The target is the catalytic domain of a resolvase/invertase-type recombinase from Streptomyces.

Target sequence: MNGDVMAPLVFIYDRCASRNHRDLDMRLVGCHTYVDRMGWALAGRSPWRDLGPDALSTHRPALATMAEAMQEAAGHREVLCLVHTWGRLATDETHRLVLQQRIIEAGGYTLTTFGESDRHTLRAVLVGRGT

The starting design was a 73-residue minibinder: MSMKEFKERAWDAVSDLVKENGVSEDATDAILLAVLSEASPEDIIDSVLELMAQVVPPENVEDVRRRFLEAVQ

In silico complex, binder last:
Amino acid sequence: MNGDVMAPLVFIYDRCASRNHRDLDMRLVGCHTYVDRMGWALAGRSPWRDLGPDALSTHRPALATMAEAMQEAAGHREVLCLVHTWGRLATDETHRLVLQQRIIEAGGYTLTTFGESDRHTLRAVLVGRGT
Amino acid sequence: MSMKEFKERAWDAVSDLVKENGVSEDATDAILLAVLSEASPEDIIDSVLELMAQVVPPENVEDVRRRFLEAVQ
Repeated sequence: MNGDVMAPLVFIYDRCASRNHRDLDMRLVGCHTYVDRMGWALAGRSPWRDLGPDALSTHRPALATMAEAMQEAAGHREVLCLVHTWGRLATDETHRLVLQQRIIEAGGYTLTTFGESDRHTLRAVLVGRGT
Repeated sequence: MSMKEFKERAWDAVSDLVKENGVSEDATDAILLAVLSEASPEDIIDSVLELMAQVVPPENVEDVRRRFLEAVQ
């Protein structure tokens, strides 16, 4: 470990069900800009994207692959998933909480580009109910 | 036409129409979920047209209806 507190490693996630990726691309620019402004490290494969029907599935294959990468890194440094808004995980609250729990189980937490986070709250609520 | 082909046409048509009409991404997700989750082509059509009518400009509703129905025939 370096002598200073190490910057978190950021895993950018988004999804887009429709074939129109303009808003997706702009949100990803916003996420990258947020990481640059904070001076944080970006995971080299970022962003993870679930596209088309995968964006609406309960499985979310790109999110699942991201969670595996987060789990590998979490032993060495702070990891977080950055999304533009909570809706990028899921519009439905129940589904969103399940996905937040998967990220927590990988050793990370979720942050929005508006500074909202589940870092300290979600772990206690979801552990007994998730999966 | 197979259900798979019907859903592909519906998906593409919804994608085009929501883009042209500036429909929000949350509303787009709800409409596309109807395409995925349906029991029959009739149920998909009814759900998609009902949802689209709530979110497109009122002056475009008839054109959106016509174009969607043409795309899935």

The target's site comprised a strand and loop running from Arg15 to Asn20, helical residues Asp23, Arg27, Pro53, Leu56 and Arg88, and loop residues Gly52 and Thr91. The binder faced it with its first two helices. All structures and outcomes here were computed, so every gain or loss in binding is a prediction, never a measurement.

## Mutant 1: L36K

Leu36, in the binder's second helix, packed against the target's Pro53 and Leu56. With L36K, the design was predicted to bind far worse. No reliable pose emerged, suggesting that the starting design depended on this nonpolar contact.

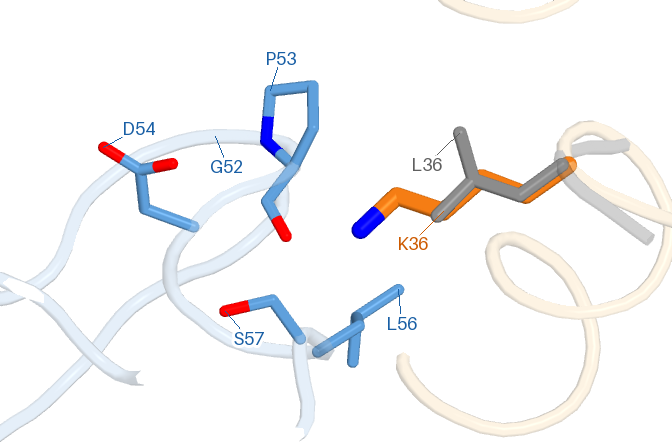
L36K overlaid on the earlier pose near target Pro53 and Leu56, with the old side chain gray, the new one orange and target residues blue. Only one of the repeated predictions is pictured each time, with dashes for its possible hydrogen bonds; only those that persist from model to model count as bonds in the text.

## Mutant 2: D29E

Asp29, also in helix 2, formed a salt bridge with the target's Arg15 and touched its Leu56. Applied to the incumbent, D29E was computed to be about neutral. Glutamate kept both contacts, so the extra length seemed tolerable. Elsewhere, binder Asp16 gained a salt bridge to target Arg19, while binder Asp26 lost its hydrogen bond to target Thr91.

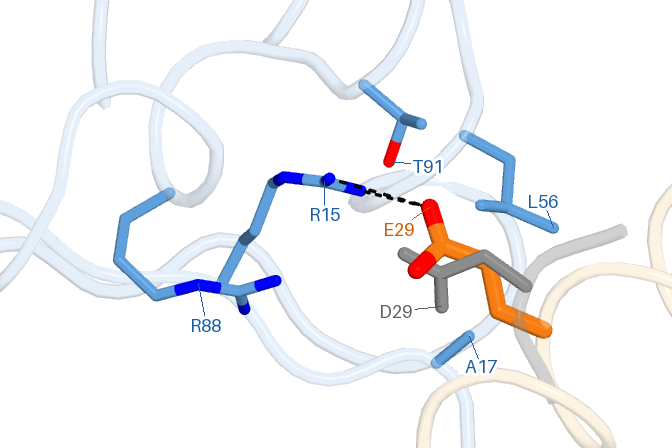
D29E with target Arg15 and Leu56.

## Mutant 3: E25R

Glu25, in helix 2, lay near the target's like-charged Asp23 but made salt bridges to Arg27 and Arg88. The prediction for E25R was much weaker binding. The complex could not be modelled confidently, probably because reversing the charge turned two attractions into repulsions.

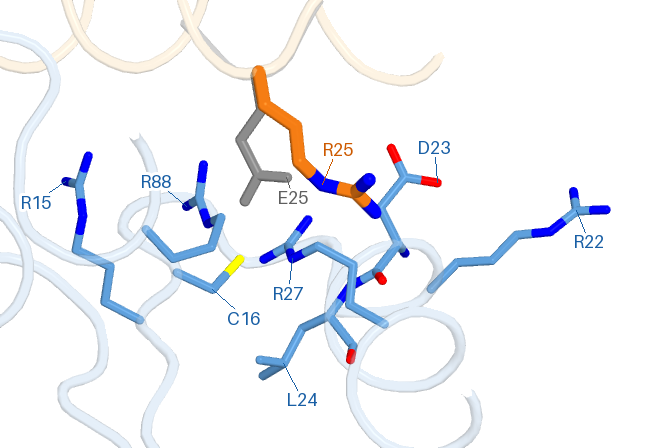
E25R overlaid on the earlier pose near target Asp23, Arg27 and Arg88.

## Mutant 4: L36R

This change put arginine in place of the leucine resting on target Pro53 and Leu56. The mutant was expected to bind far worse and had no dependable pose. Like lysine, arginine apparently could not replace leucine's packing in this design.

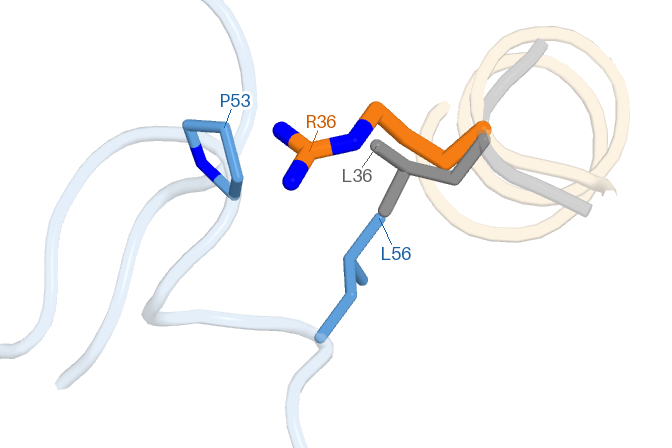
L36R overlaid on the earlier pose beside target Pro53 and Leu56.

## Mutant 5: S15L

Ser15, in helix 1, lay against the target's Arg19 and hydrogen-bonded to its backbone. S15L strongly disfavored predicted binding, leaving the binder's placement uncertain. Leucine has no hydroxyl and was probably too bulky so near the target's main chain.

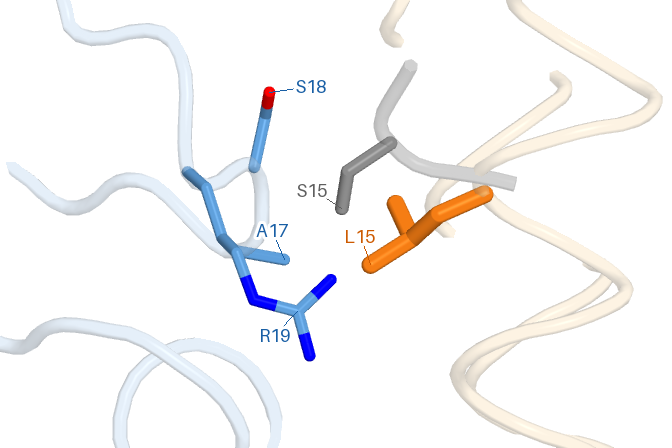
S15L with target Ala17, Ser18 and Arg19.

## Mutant 6: D26E

Asp26, in helix 2, touched and hydrogen-bonded to the target's Thr91. For D26E, the computed verdict was worse. Glutamate kept the touch but lost the bond, while binder Leu33 reached target Leu56. The longer side chain may have fitted poorly, since D29E had lost the same bond without evident cost.

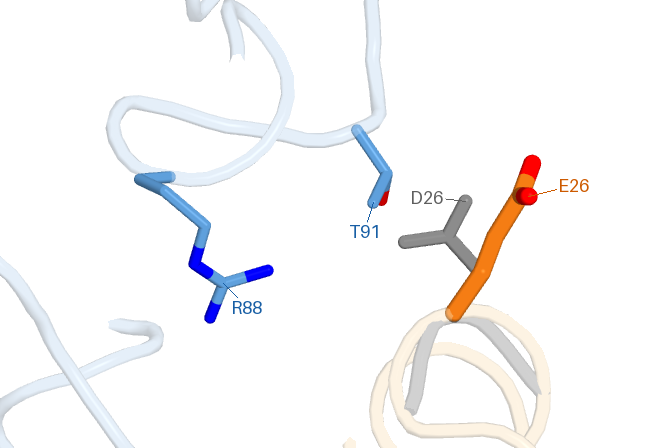
D26E with target Arg88 and Thr91.

## Mutant 7: K19N

Lys19, in helix 1, rested against the target's Asn20. The K19N mutant was predicted to bind better and became the incumbent. Asparagine kept the contact and added a hydrogen bond, plausibly because its short amide suited the target's own. Binder Asp16 also paired with target Arg19 and binder Leu33 met target Leu56, although binder Leu32 left target Ser18.

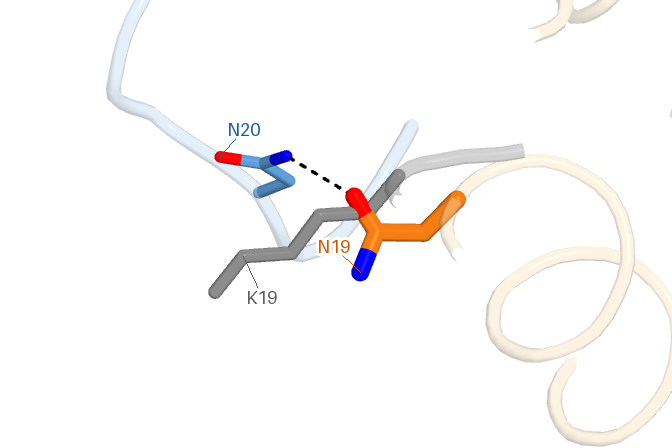
K19N with target Asn20.

## Mutant 8: L36K

In the incumbent carrying Asn19, Leu36 still touched target Pro53 and Leu56. Here L36K disfavored modelled binding. Lysine held on to Leu56 alone, and losing the proline contact may explain the decline.

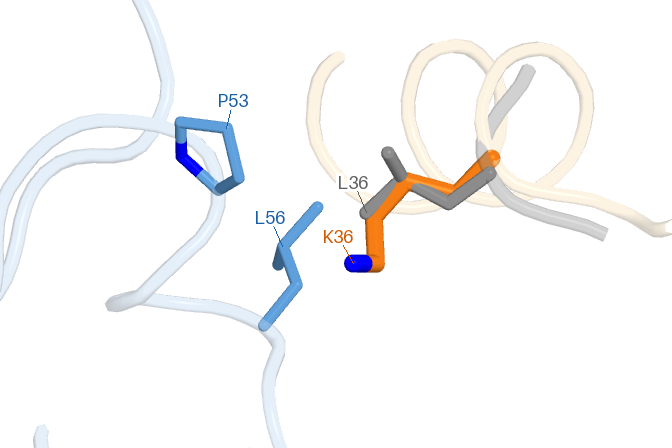
L36K with target Pro53 and Leu56.

## Mutant 9: S15A

The incumbent's Ser15 only grazed the target's Arg19. The prediction for S15A was far worse. Alanine made no lasting target contact. So faint an initial contact hardly explained the size of the drop, but alanine's failure suggested that being small was not enough and the hydroxyl mattered.

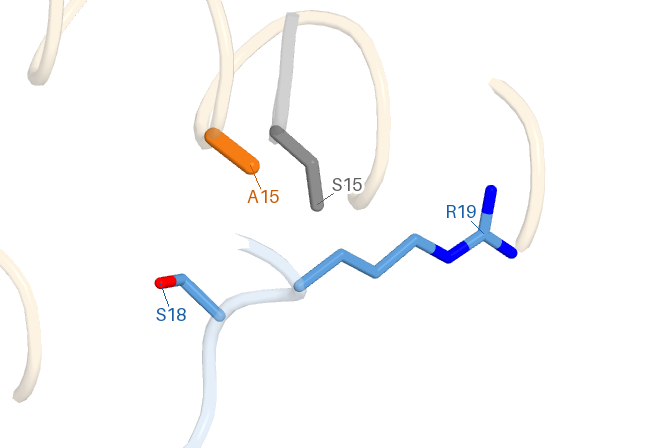
S15A with target Ser18 and Arg19.

## Mutant 10: E38I

Glu38 sat in a binder loop with no regular target contact. The E38I mutant was expected to bind worse. Isoleucine also stayed clear, while binder Asp12 and Leu32 gained packing on target Arg19 and Ser18, respectively. These contacts did not explain the loss.

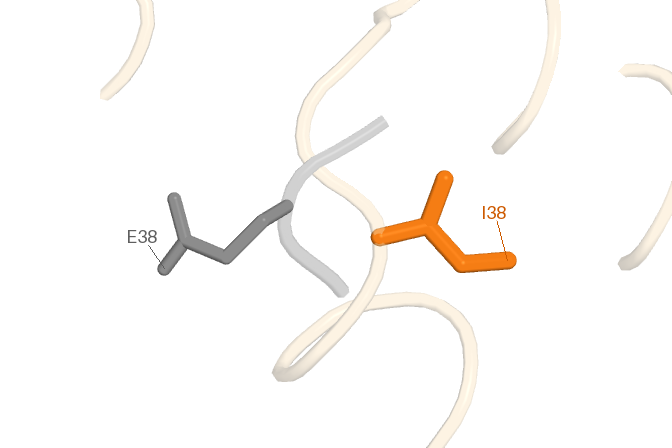
E38I, with no target residue near enough to draw.

## Mutant 11: D12Y

Asp12, in helix 1, formed a salt bridge with the target's Arg19. D12Y disfavored predicted binding. Tyrosine merely brushed the arginine, and its neutral ring apparently could not make up for the lost charge pair.

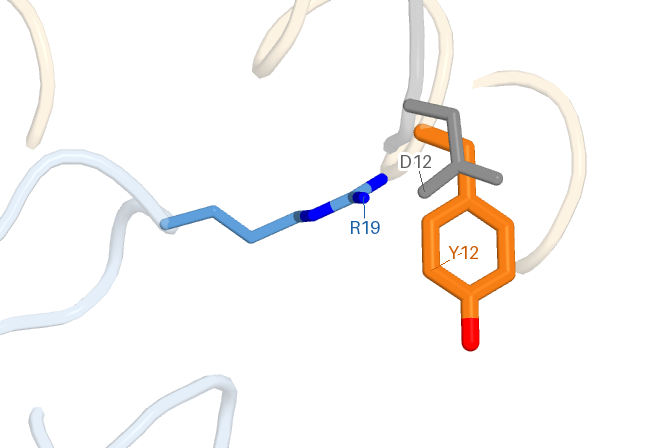
D12Y with target Arg19.

## Mutant 12: E8K

Glu8, in helix 1, had no steady partner on the target. For E8K, the computed verdict was essentially no difference. Lysine found no partner either, which probably made this charge reversal harmless.

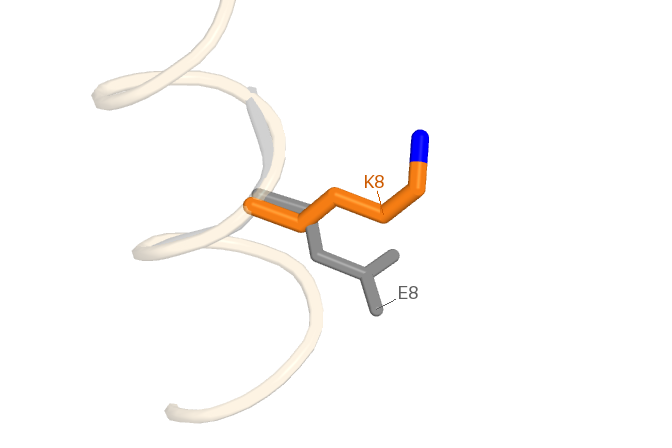
E8K, with no target residue near enough to draw.

## Mutant 13: V18T

Val18, in helix 1, made no persistent contact with the target. The V18T mutant was predicted to bind better and became the incumbent, retaining Asn19. Threonine did not engage the target itself. However, binder Trp11 regained a hydrogen bond to the backbone of target Ala17, and binder Asp12 and Ser15 packed on target Arg19 and Ser18, respectively. The similarly sized but more polar side chain may have adjusted how the helix sat.

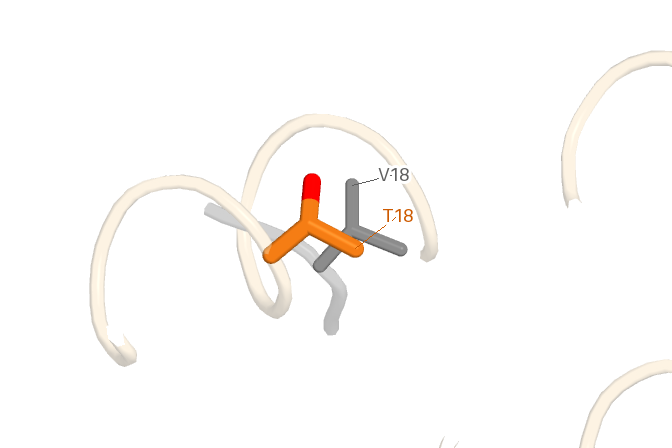
V18T, with no target residue near enough to draw.

## Mutant 14: L36K

With Thr18 and Asn19 in place, the binder's Leu36 touched only target Leu56. Applied to this incumbent, L36K favored predicted binding and was carried forward. Lysine packed on target Pro53, presumably through its methylene groups. The same change had hurt twice before, so its effect depended on its surroundings. Perhaps a better-seated first helix let lysine reach the proline and made leucine dispensable.

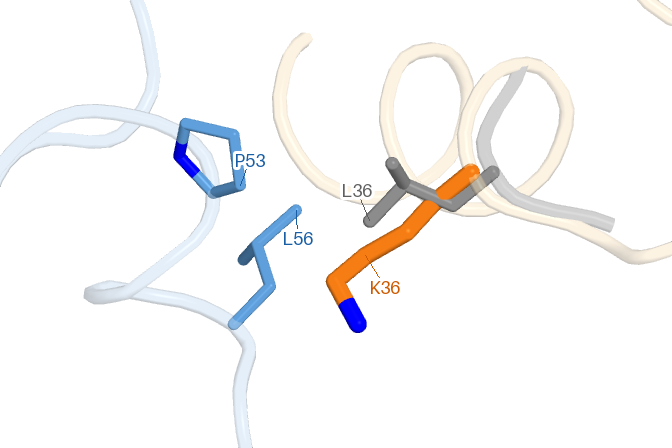
L36K with target Pro53 and Leu56.

## Mutant 15: K36D

The binder's Lys36 now rested on the target's Pro53. The prediction for K36D was worse. Aspartate scarcely reached the proline, probably lacking the nonpolar length to do so, though its opposite charge may also have contributed.

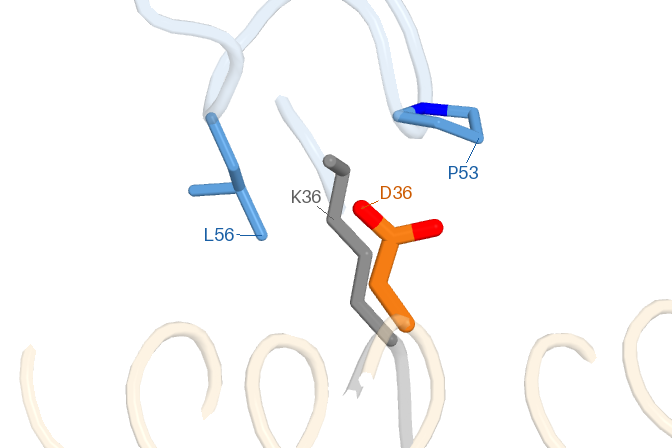
K36D with target Pro53 and Leu56.

## Mutant 16: S15L

In this incumbent, Ser15 touched target Ser18 and Arg19 and hydrogen-bonded to the latter's backbone. The S15L mutant was expected to bind far worse. Leucine kept only the packing on Arg19. Binder Trp11 lost both its bond and its packing with target Ala17, and binder Asp12 stopped packing on Arg19. Binder Asp26 gained a salt bridge to target Arg88 and binder Leu32 met target Leu56, but these apparently could not offset a disturbed first helix.

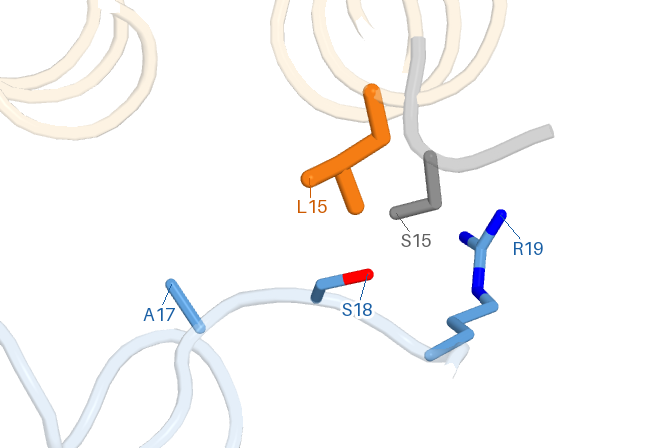
S15L with target Ala17, Ser18 and Arg19.

## Mutant 17: D29N

The binder's Asp29 still paired with target Arg15 and touched target Leu56. D29N strongly disfavored modelled binding. Asparagine, nearly the same shape, kept the packing but lost the salt bridge. Since glutamate had been tolerated earlier, negative charge was the likely requirement.

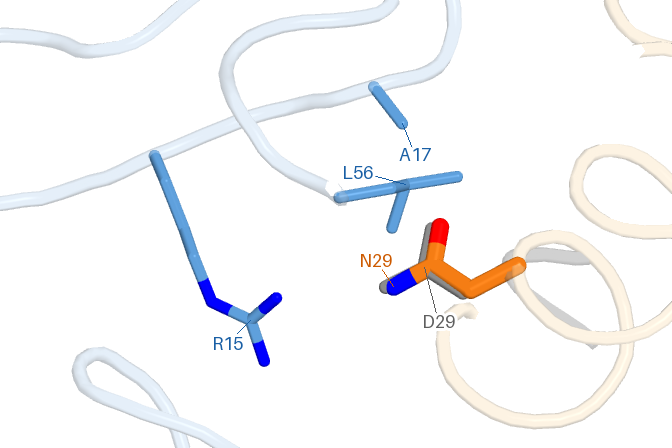
D29N with target Arg15, Ala17 and Leu56.

## What the target wants

The best design combined K19N, V18T and L36K. It had a confidently modelled interface and was predicted to bind far better than the starting design.

Final sequence: MSMKEFKERAWDAVSDLTNENGVSEDATDAILLAVKSEASPEDIIDSVLELMAQVVPPENVEDVRRRFLEAVQ

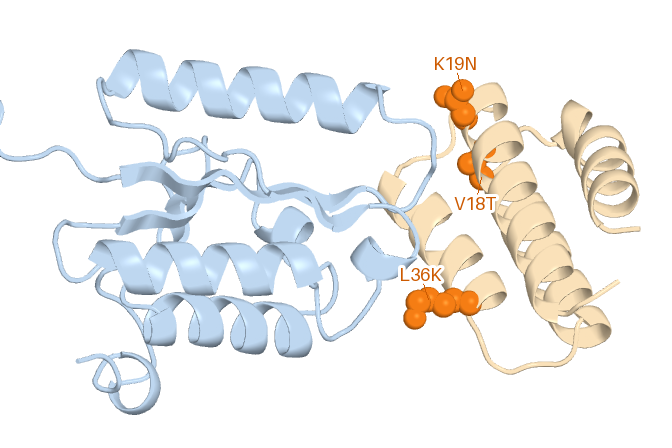
The final complex, with the target pale blue, the binder pale orange and the changed side chains as orange spheres.

The predictions favor acidic binder residues opposite the target's arginines: Asp12 and Asp16 at Arg19, Glu25 at Arg27 and Arg88, and aspartate or glutamate at position 29 facing Arg15. Along the target's loop, they favor compact hydrogen-bonding side chains, with binder Ser15 at the Arg19 backbone and binder Asn19 at Asn20, supported indirectly by binder Thr18.

Binder Trp11, Leu32 and Leu33 supplied nonpolar packing around target Ala17, Gly52, Pro53 and Leu56, although none was varied. Position 36 appeared to need a side chain able to pack on that surface, with lysine preferred to leucine only once both Thr18 and Asn19 were present.

The predictions argue against removing the negative charge at binder positions 12, 25 or 29, replacing Ser15 with a nonpolar residue, lengthening Asp26, or placing aspartate at 36 or isoleucine at 38.